# Nanobody design against an XRE family transcriptional regulator

Target, an XRE family transcriptional regulator from Pseudomonadota (possibly one domain of it): MLKTGSNAPIEDDKSLERALGHQVRTLRRERDLSLADLAAAAGISHGMVSKIENGQISPSLATINALARALNVPITTLFAAFEESRDCSYVRKGTGVVIERRGTKVGHIYELLGAGIRGETVLEPYLITLEEDAEAYTGFRHAGVEFIFMLSGEVRYHHAGQDYHLKPGDALLFDAEALHGPRELIERPMTYLSIIAYPRT

Starting nanobody, numbered sequentially rather than by an antibody scheme: DVQLQESGGGLVQAGGSLRLSCAASGSIDSFINLGWWRQAPGKEREFVARIINGSIIRLADSVKGRFTISIDSAENTLALQMNRLKPEDTAVYYCFAGLLGSYWGQGTQVTVSS

Predicted complex (target, then binder):
């Protein structure tokens, strides 16, 4: 029987200990504490702190509590890295959340192509369609940066007092905090990919 | 490099029905923007119906309740079912497909007599 995988992960039964150790080291260094400083503050040996930080032992609950007190953090902070998960958002064609614009933005259709990834950066990928009754609108402004990739149609796109002619295959990457948006709808129907990235607040 | 071929046009009396089909040289499901436009003599090409990204259906106000747009993945075609046809529906009907770029068919004549 042949193995079908070539990069199978090896399960490590010390993964909790390594996550805890890494977090202890991170918090210690953030506070400019030596191993000896932390050991003294926690009431445990230098060697014990070293083994814990390297993921080599499973410390007792008493030892974990002493480390949290010495680092001046809740116990839950010591396990924050263990609570991390690898998120994935899978959106099949046509199943994204659809946002239809109204008022002066009639005919602007946004389909959200993924969401819900944890981390320091929020990424919002949209498929944007400008319908036949769409009107130009250059009043968009929001946090972060925006990437546009033109799929079909043609548009003159405004950003910060400058206009850019986008044909299929053209791209624009810009500071989204400046005023931006389609100024002239040159060839319809049109679609483009828009990816917005900004810090999680 | 994408080829679109319409079929199903013809002459029909007012109140009748026609079904247009558009065959694509590539997979119809790969396109993001699919639709039908029409052009009457002396007029500009106008929107009739569209499917955006396989799920969002748009119809011109003049055809709502009478026309239905659909994708037949098994036959690899885009369809337009036209019911309760009016003389005003007389036009050349064009298939449109967009993914990277915009592609148009050659058109099929629909004539609705009174």
């Amino acid at each position: 029987m042949l193995k079908t995988g070539s990069n199978a992960p090896i399960e490590d039964d010390k993964s909790l200990e390594r996550a805890l150790g890494h977090q202890v080291r991170t918090l210690r260094r953030e506070r400019d504490l030596s191993l000896a400083d932390l050991a003294a503050a926690a009431g445990i040996s230098h060697g014990m702190v070293s083994k814990i930080e390297n993921g080599q032992i499973s410390p007792s609950l008493a030892t974990i509590n002493a480390l949290a007190r010495a680092l001046n953090v809740p116990i839950t902070t010591l396990f924050a890295a263990f609570e991390e998960s690898r998120d994935c958002s899978y959106v099949r064609k046509g199943t994204g959340v659809v946002i239809e614009r109204r008022g002066t933005k009639v005919g602007h259709i946004y389909e959200l192509l993924g969401a819900g990834i944890r981390g320091e950066t929020v990424l919002e990928p949209y498929l944007i369609t400008l319908e036949e009754d769409a009107e130009a609108y250059t009043g968009f402004r929001h946090a972060g940066v925006e990437f546009i990739f033109m799929l079909s149609g043609e548009v003159r796109y405004h950003h910060a007092g400058q206009d850019y002619h986008l044909k299929p295959g053209d791209a624009l990457l810009f500071d989204a905090e400046a005023l931006h948006g389609p100024r002239e709808l040159i060839e319809r129907p049109m679609t483009y990919l828009s990816i917005i990235a900004y810090p999680r607040t | 490099d994408v080829q679109l071929q319409e079929s199903g046009g013809g002459l029909v009396q007012a109140g009748g029905s026609l079904r247009l089909s558009c065959a694509a040289s590539g997979s119809i499901d790969s396109f993001i923007n699919l639709g039908w436009w029409r052009q009457a003599p002396g007029k500009e090409r106008e929107f009739v119906a569209r499917i955006i990204n396989g799920s969002i259906i748009r119809l011109a106000d003049s055809v709502k309740g009478r026309f239905t747009i659909s994708i037949d993945s098994a036959e690899n075609t885009l369809a337009l079912q036209m019911n309760r046809l009016k003389p005003e529906d007389t036009a050349v009907y064009y298939c449109f497909a967009g993914l990277l770029g915009s592609y148009w068919g050659q058109g099929t004549q629909v004539t609705v007599s009174s």

All structures and effects described here were predicted by computation, and no binding was measured.

Mutant 1. G101L added a side chain to a CDR3 glycine that shared a backbone hydrogen bond with target L151. Its predicted effect on binding was strongly unfavorable against the reference, meaning the best design so far, here the starting nanobody. The mutant could not be placed reliably on the target. Leucine may have crowded the close approach that two backbones need in order to pair.

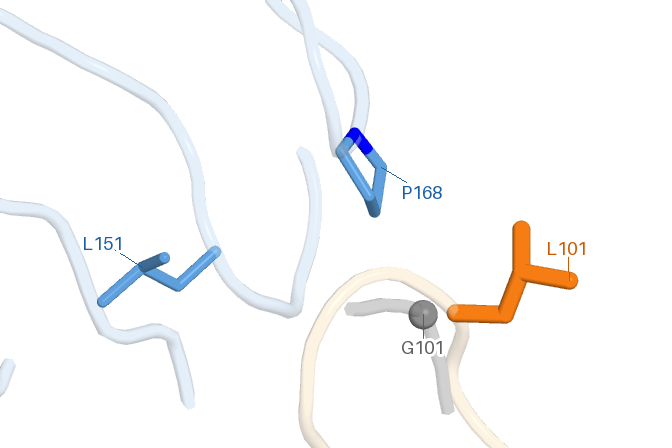
G101L near target L151 and P168, with the old side chain gray, the new one orange and target residues blue, as in all close-ups. Dashes in these pictures mark polar contacts in a single prediction; only those that persist from model to model count as bonds in the text.

Mutant 2. G54L changed a CDR2 glycine that only grazed target K93. The mutation tended to worsen predicted binding, and the binding mode became uncertain. With so little contact to lose, the cost may have come from added bulk or from the loop needing glycine's freedom to turn.

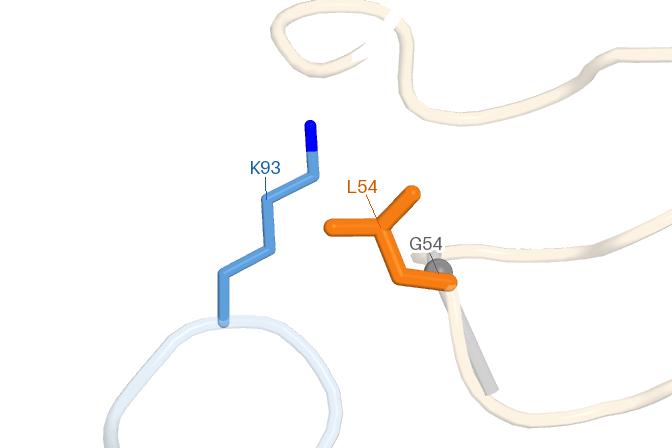
G54L beside target K93.

Mutant 3. S55T/R58F altered two CDR2 residues. S55 lay against target G94 and hydrogen-bonded to its backbone, while R58 formed salt bridges with target E100 and E131. Predicted affinity was much lower than for the reference, and no dependable complex emerged. Phenylalanine cannot pair with acidic side chains, which offered one explanation, but the extra methyl group at position 55 could also have contributed.

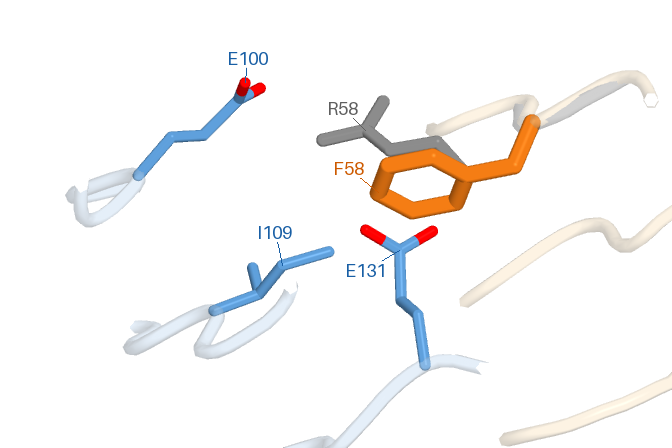
R58F laid onto the earlier design's pose, with target E100, I109 and E131.

Mutant 4. S102N replaced a CDR3 serine at the fringe of target S152, G153, E187 and P189. Predicted binding went up, and this mutant became the reference. N102 hydrogen-bonded to target E187 and the backbone of target G153, probably because its longer amide reached partners that serine could not. Binder L100 gained packing against target F149 and a backbone hydrogen bond with target L151, and binder N33 met target T191. In exchange, L100 left target P168 and binder R50 lost its salt bridge to target E131.

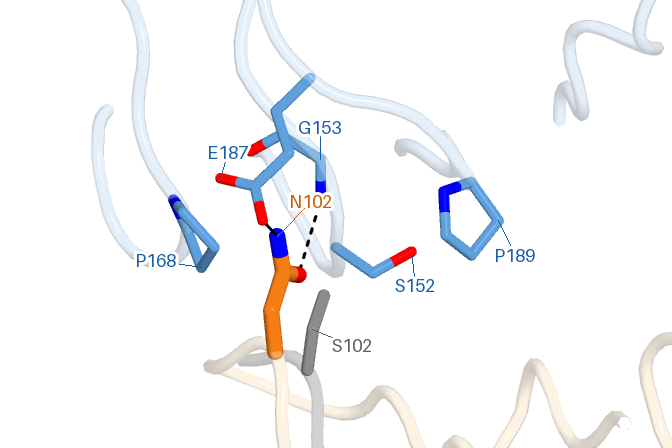
S102N among target S152, G153, P168, E187 and P189.

Mutant 5. I52V/F96P changed a CDR2 isoleucine resting on target T129 and a phenylalanine at the base of CDR3 resting on target P189. Next to the reference, this mutant was predicted to bind far worse, and its position on the target was unresolved. Both mutations reduced nonpolar surface, and proline may also have distorted the strand leading into CDR3. Their effects could not be separated.

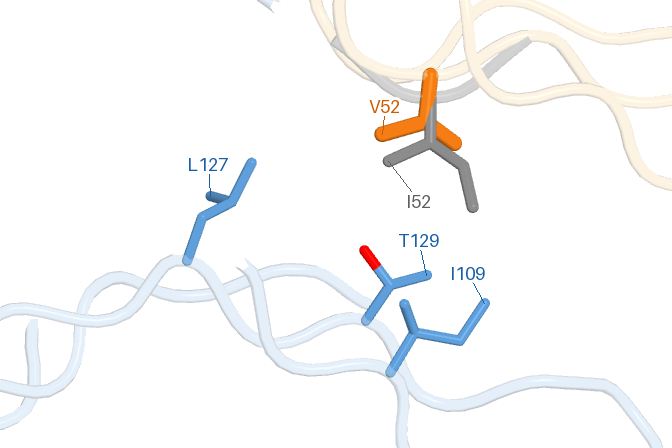
I52V laid onto the earlier design's pose, with target I109, L127 and T129.

Mutant 6. F31L/L100H involved CDR1 and CDR3. F31 made a backbone hydrogen bond with target K93, and L100 leaned on target F149 while pairing its backbone with target L151. The computed effect on binding was highly unfavorable, with no trustworthy arrangement of the two proteins. Polar histidine may have suited the nonpolar site poorly, although losing the F31 ring might equally have unsettled CDR1.

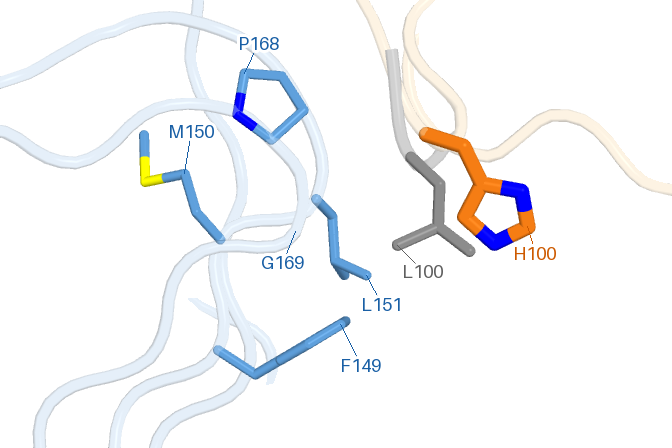
L100H near target F149, M150, L151, P168 and G169.

Mutant 7. I56N put a polar side chain in place of a CDR2 isoleucine that contacted target V98 and I109. It tended to leave predicted binding unchanged and was not carried forward at this point. N56 gave up the nonpolar contacts and only brushed target E131. Binder R50 regained its salt bridge to target E131, binder I52 took over from binder W37 against target P189, and binder N33 traded target T191 for a hydrogen bond with target S152. Binder R58 lost its bridge to target E100. These gains and losses appeared to cancel.

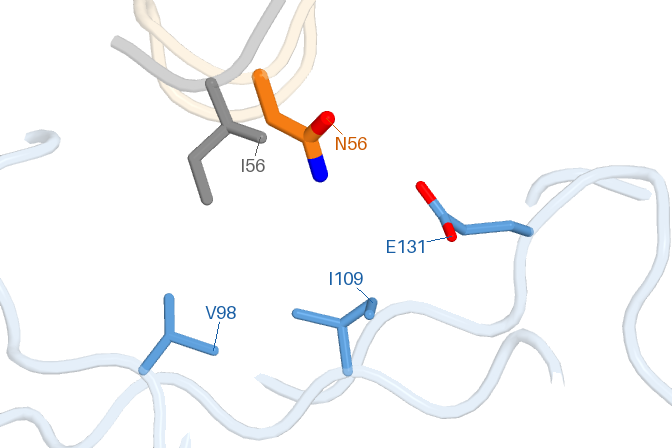
I56N with target V98, I109 and E131.

Mutant 8. R50K/R58K exchanged two CDR2 arginines for lysines. R50 formed a salt bridge with target E132, and R58 with target E100 and E131. Modelled affinity was lower than for the reference. K50 made only glancing contact with target residues 129 to 132, while K58 kept the bridge to target E131 alone. Charge was preserved, so the result suggested that arginine's reach and broad hydrogen-bonding group mattered in at least one position.

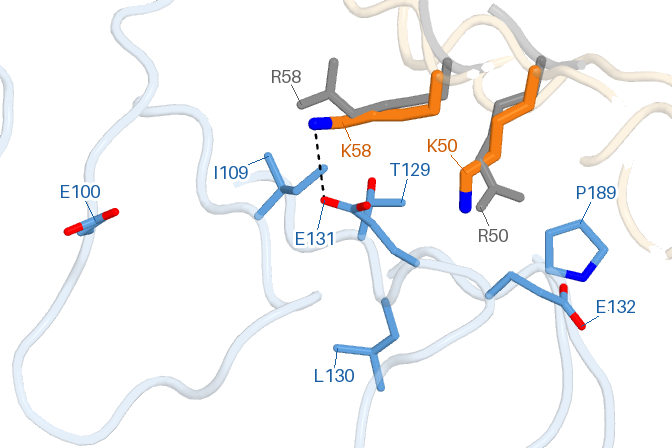
R50K/R58K with target E100, T129, E131 and E132 among the surrounding residues.

Mutant 9. G98F introduced an aromatic ring at a CDR3 glycine in slight contact with target S152. Predicted binding dropped sharply, and the model settled on no convincing complex. The ring was probably too large for the space between the loop and the target.

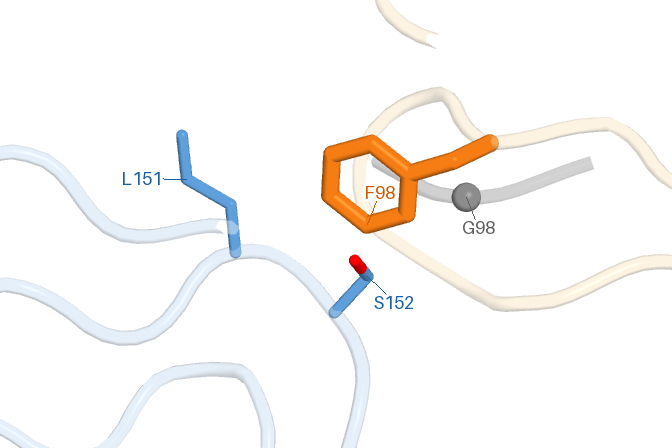
G98F beside target L151 and S152.

Mutant 10. N53R changed a CDR2 asparagine that nestled against target K93 and L127 and hydrogen-bonded to target E111. Compared with the reference, the mutant was expected to bind much worse, and its placement was unreliable. Arginine could in principle have paired with target E111, but it was probably too long for this site and would have brought positive charge close to target K93.

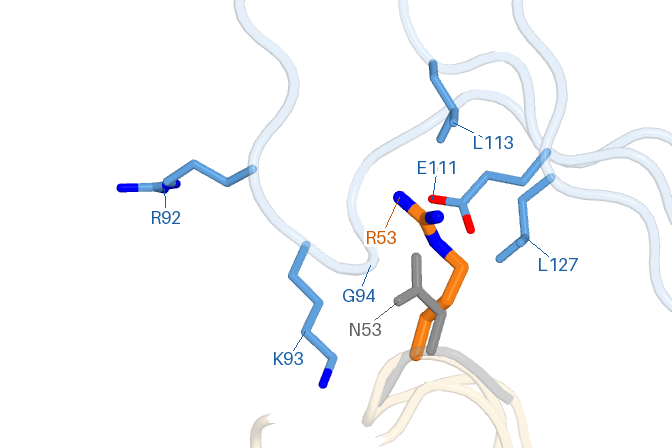
N53R laid onto the earlier design's pose, with target K93, E111 and L127 among its neighbors.

Mutant 11. I56N/G98A combined mutations at the CDR2 isoleucine touching target V98 and I109 and the CDR3 glycine skimming target S152. The predicted effect on binding was strongly favorable, and both joined S102N in the new reference. N56 now hydrogen-bonded to target E131, while A98 still made only slight contact with target S152. Binder R50 bridged to target E131, I52 reached target P189, and R58 lay against target E132. Binder N33, W37 and F47 lost their packing with target T191, P189 and E132, respectively.

Since I56N alone had been neutral, the gain required G98A, though that mutation was never tried without N56. The alanine's own contacts did not explain it. A methyl group may have steadied CDR3 while still fitting where phenylalanine had not.

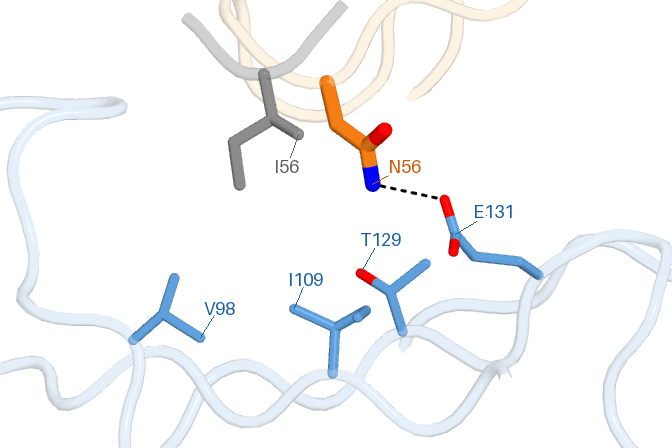
I56N with target V98, I109, T129 and E131.

Mutant 12. L100I swapped in an isomer of the CDR3 leucine, which now sat against target F149 and P168 and paired its backbone with target L151. The mutation tended to worsen predicted binding severely. I100 only skirted target L151 and P168, and the backbone hydrogen bond passed to binder G101. Binder W37 and F96 replaced I52 against target P189, binder I32 left target T191, and binder R50 lost its bridge to target E132. Branching nearer the backbone probably spoiled the fit and shifted the interface.

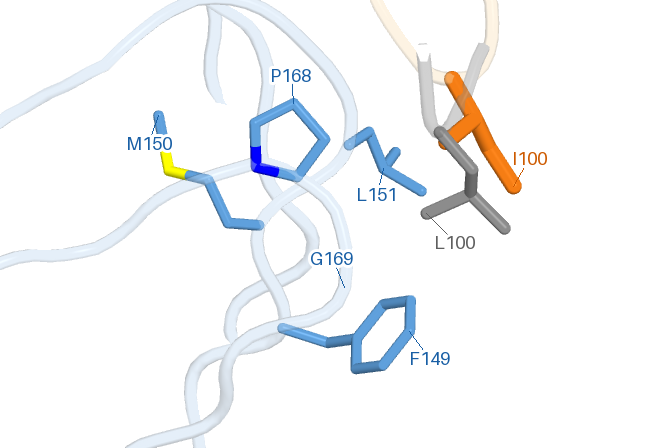
L100I near target F149, M150, L151, P168 and G169.

Mutant 13. G replaced L in L100G, removing the same side chain that contacted target F149 and P168. Computed affinity was far lower than for the reference. G100 kept the backbone hydrogen bond with target L151 but lost the packing. Together with L100I, this suggested that the site depended on a nonpolar side chain of leucine's shape as well as on backbone pairing.

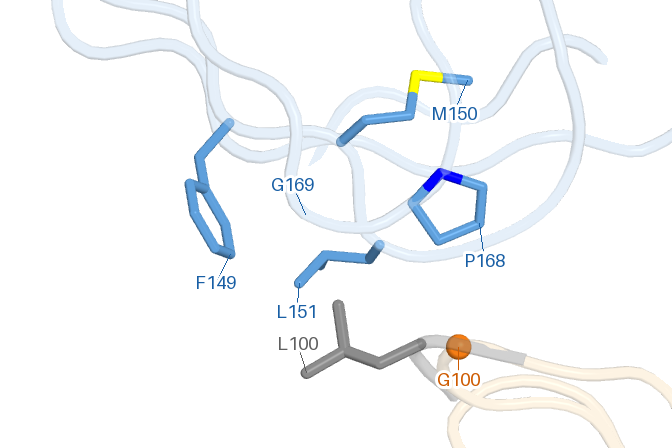
L100G near target F149, M150, L151, P168 and G169.

Mutant 14. I32K/R58K changed a CDR1 isoleucine lying on target L127 and T191, along with the CDR2 arginine that now bridged to target E131, E132 and D133. Predicted binding fell steeply, and no well-defined complex was obtained. Placing a charge against target L127 was a plausible cost, as was weakening the salt bridges, but neither mutation could be singled out.

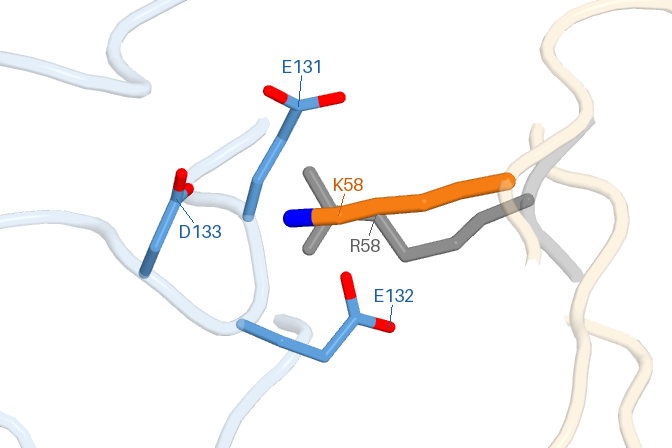
R58K with target E131, E132 and D133.

Mutant 15. N53Q added one methylene to the CDR2 asparagine that touched target K93 and L127 and hydrogen-bonded to target E111. Beside the reference, it was predicted to bind far worse. Q53 retained all of those interactions, while binder R58 moved its packing from target E132 to E131 and binder L100 lost target P168. The local contacts did not account for so large a drop. As with N53R, extra length may have been hard to accommodate.

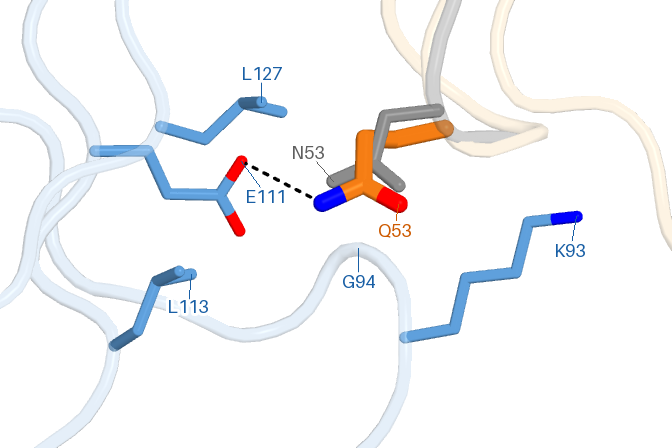
N53Q with target K93, G94, E111, L113 and L127.

Mutant 16. N56T/R58K altered two CDR2 residues facing the target's acidic loop. N56 hydrogen-bonded to target E131, and R58 bridged to target E131, E132 and D133. The modelled effect on binding was very unfavorable. T56 lost the hydrogen bond and only grazed target I109, and K58 retained just the bridge to target D133, although binder I52 gained contact with target T191. A weaker hold on the acidic loop was the likely cause, with each mutation's share unknown.

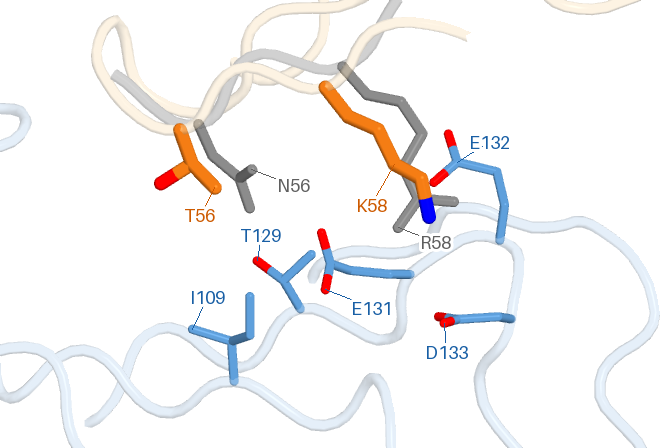
N56T/R58K with target I109, T129, E131, E132 and D133.

The best design overall was mutant 11, carrying I56N/G98A/S102N. It was predicted to bind far better than the starting nanobody, and its interface was modelled with confidence.

Final sequence: DVQLQESGGGLVQAGGSLRLSCAASGSIDSFINLGWWRQAPGKEREFVARIINGSNIRLADSVKGRFTISIDSAENTLALQMNRLKPEDTAVYYCFAALLGNYWGQGTQVTVSS

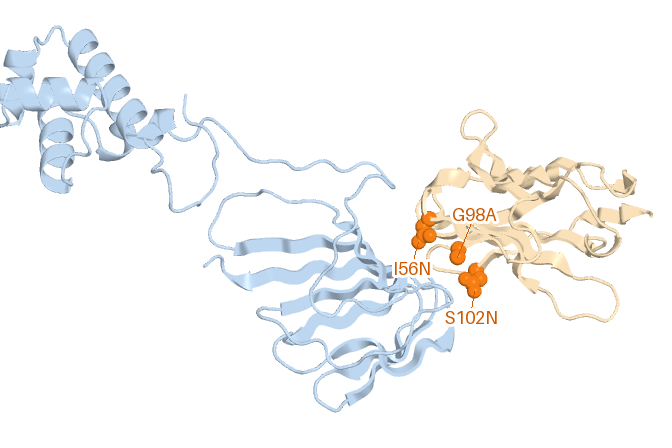
The final complex, with the target pale blue, the binder pale orange and the side chains that differ from the start shown as orange spheres.

Across the interface, the predictions favored closely fitting side chains. In CDR3, they favored leucine at position 100, packed against target F149 and P168 and backbone-paired with target L151, which binder L99 also contacted. They also favored asparagine at 102 to reach target E187, and alanine at 98 in combination with N56. At the acidic loop of target E131, E132 and D133, they favored binder R50 and R58, supported by the N56 hydrogen bond. Binder N53 was preferred beside target K93, E111 and L127. Binder I32 and I52 supplied nonpolar contact with target L127, T129, P189 and T191, and the backbones of binder D29 and F31 held target K93.

The predictions argued against bulky residues at binder positions 54, 98 and 101, longer side chains at 53, and isoleucine or glycine at 100. Every mutant with lysine replacing an interface arginine also fared worse, but those mutations, like the ones at 31, 32, 52, 55 and 96, were tried only in pairs, so their individual costs remained uncertain.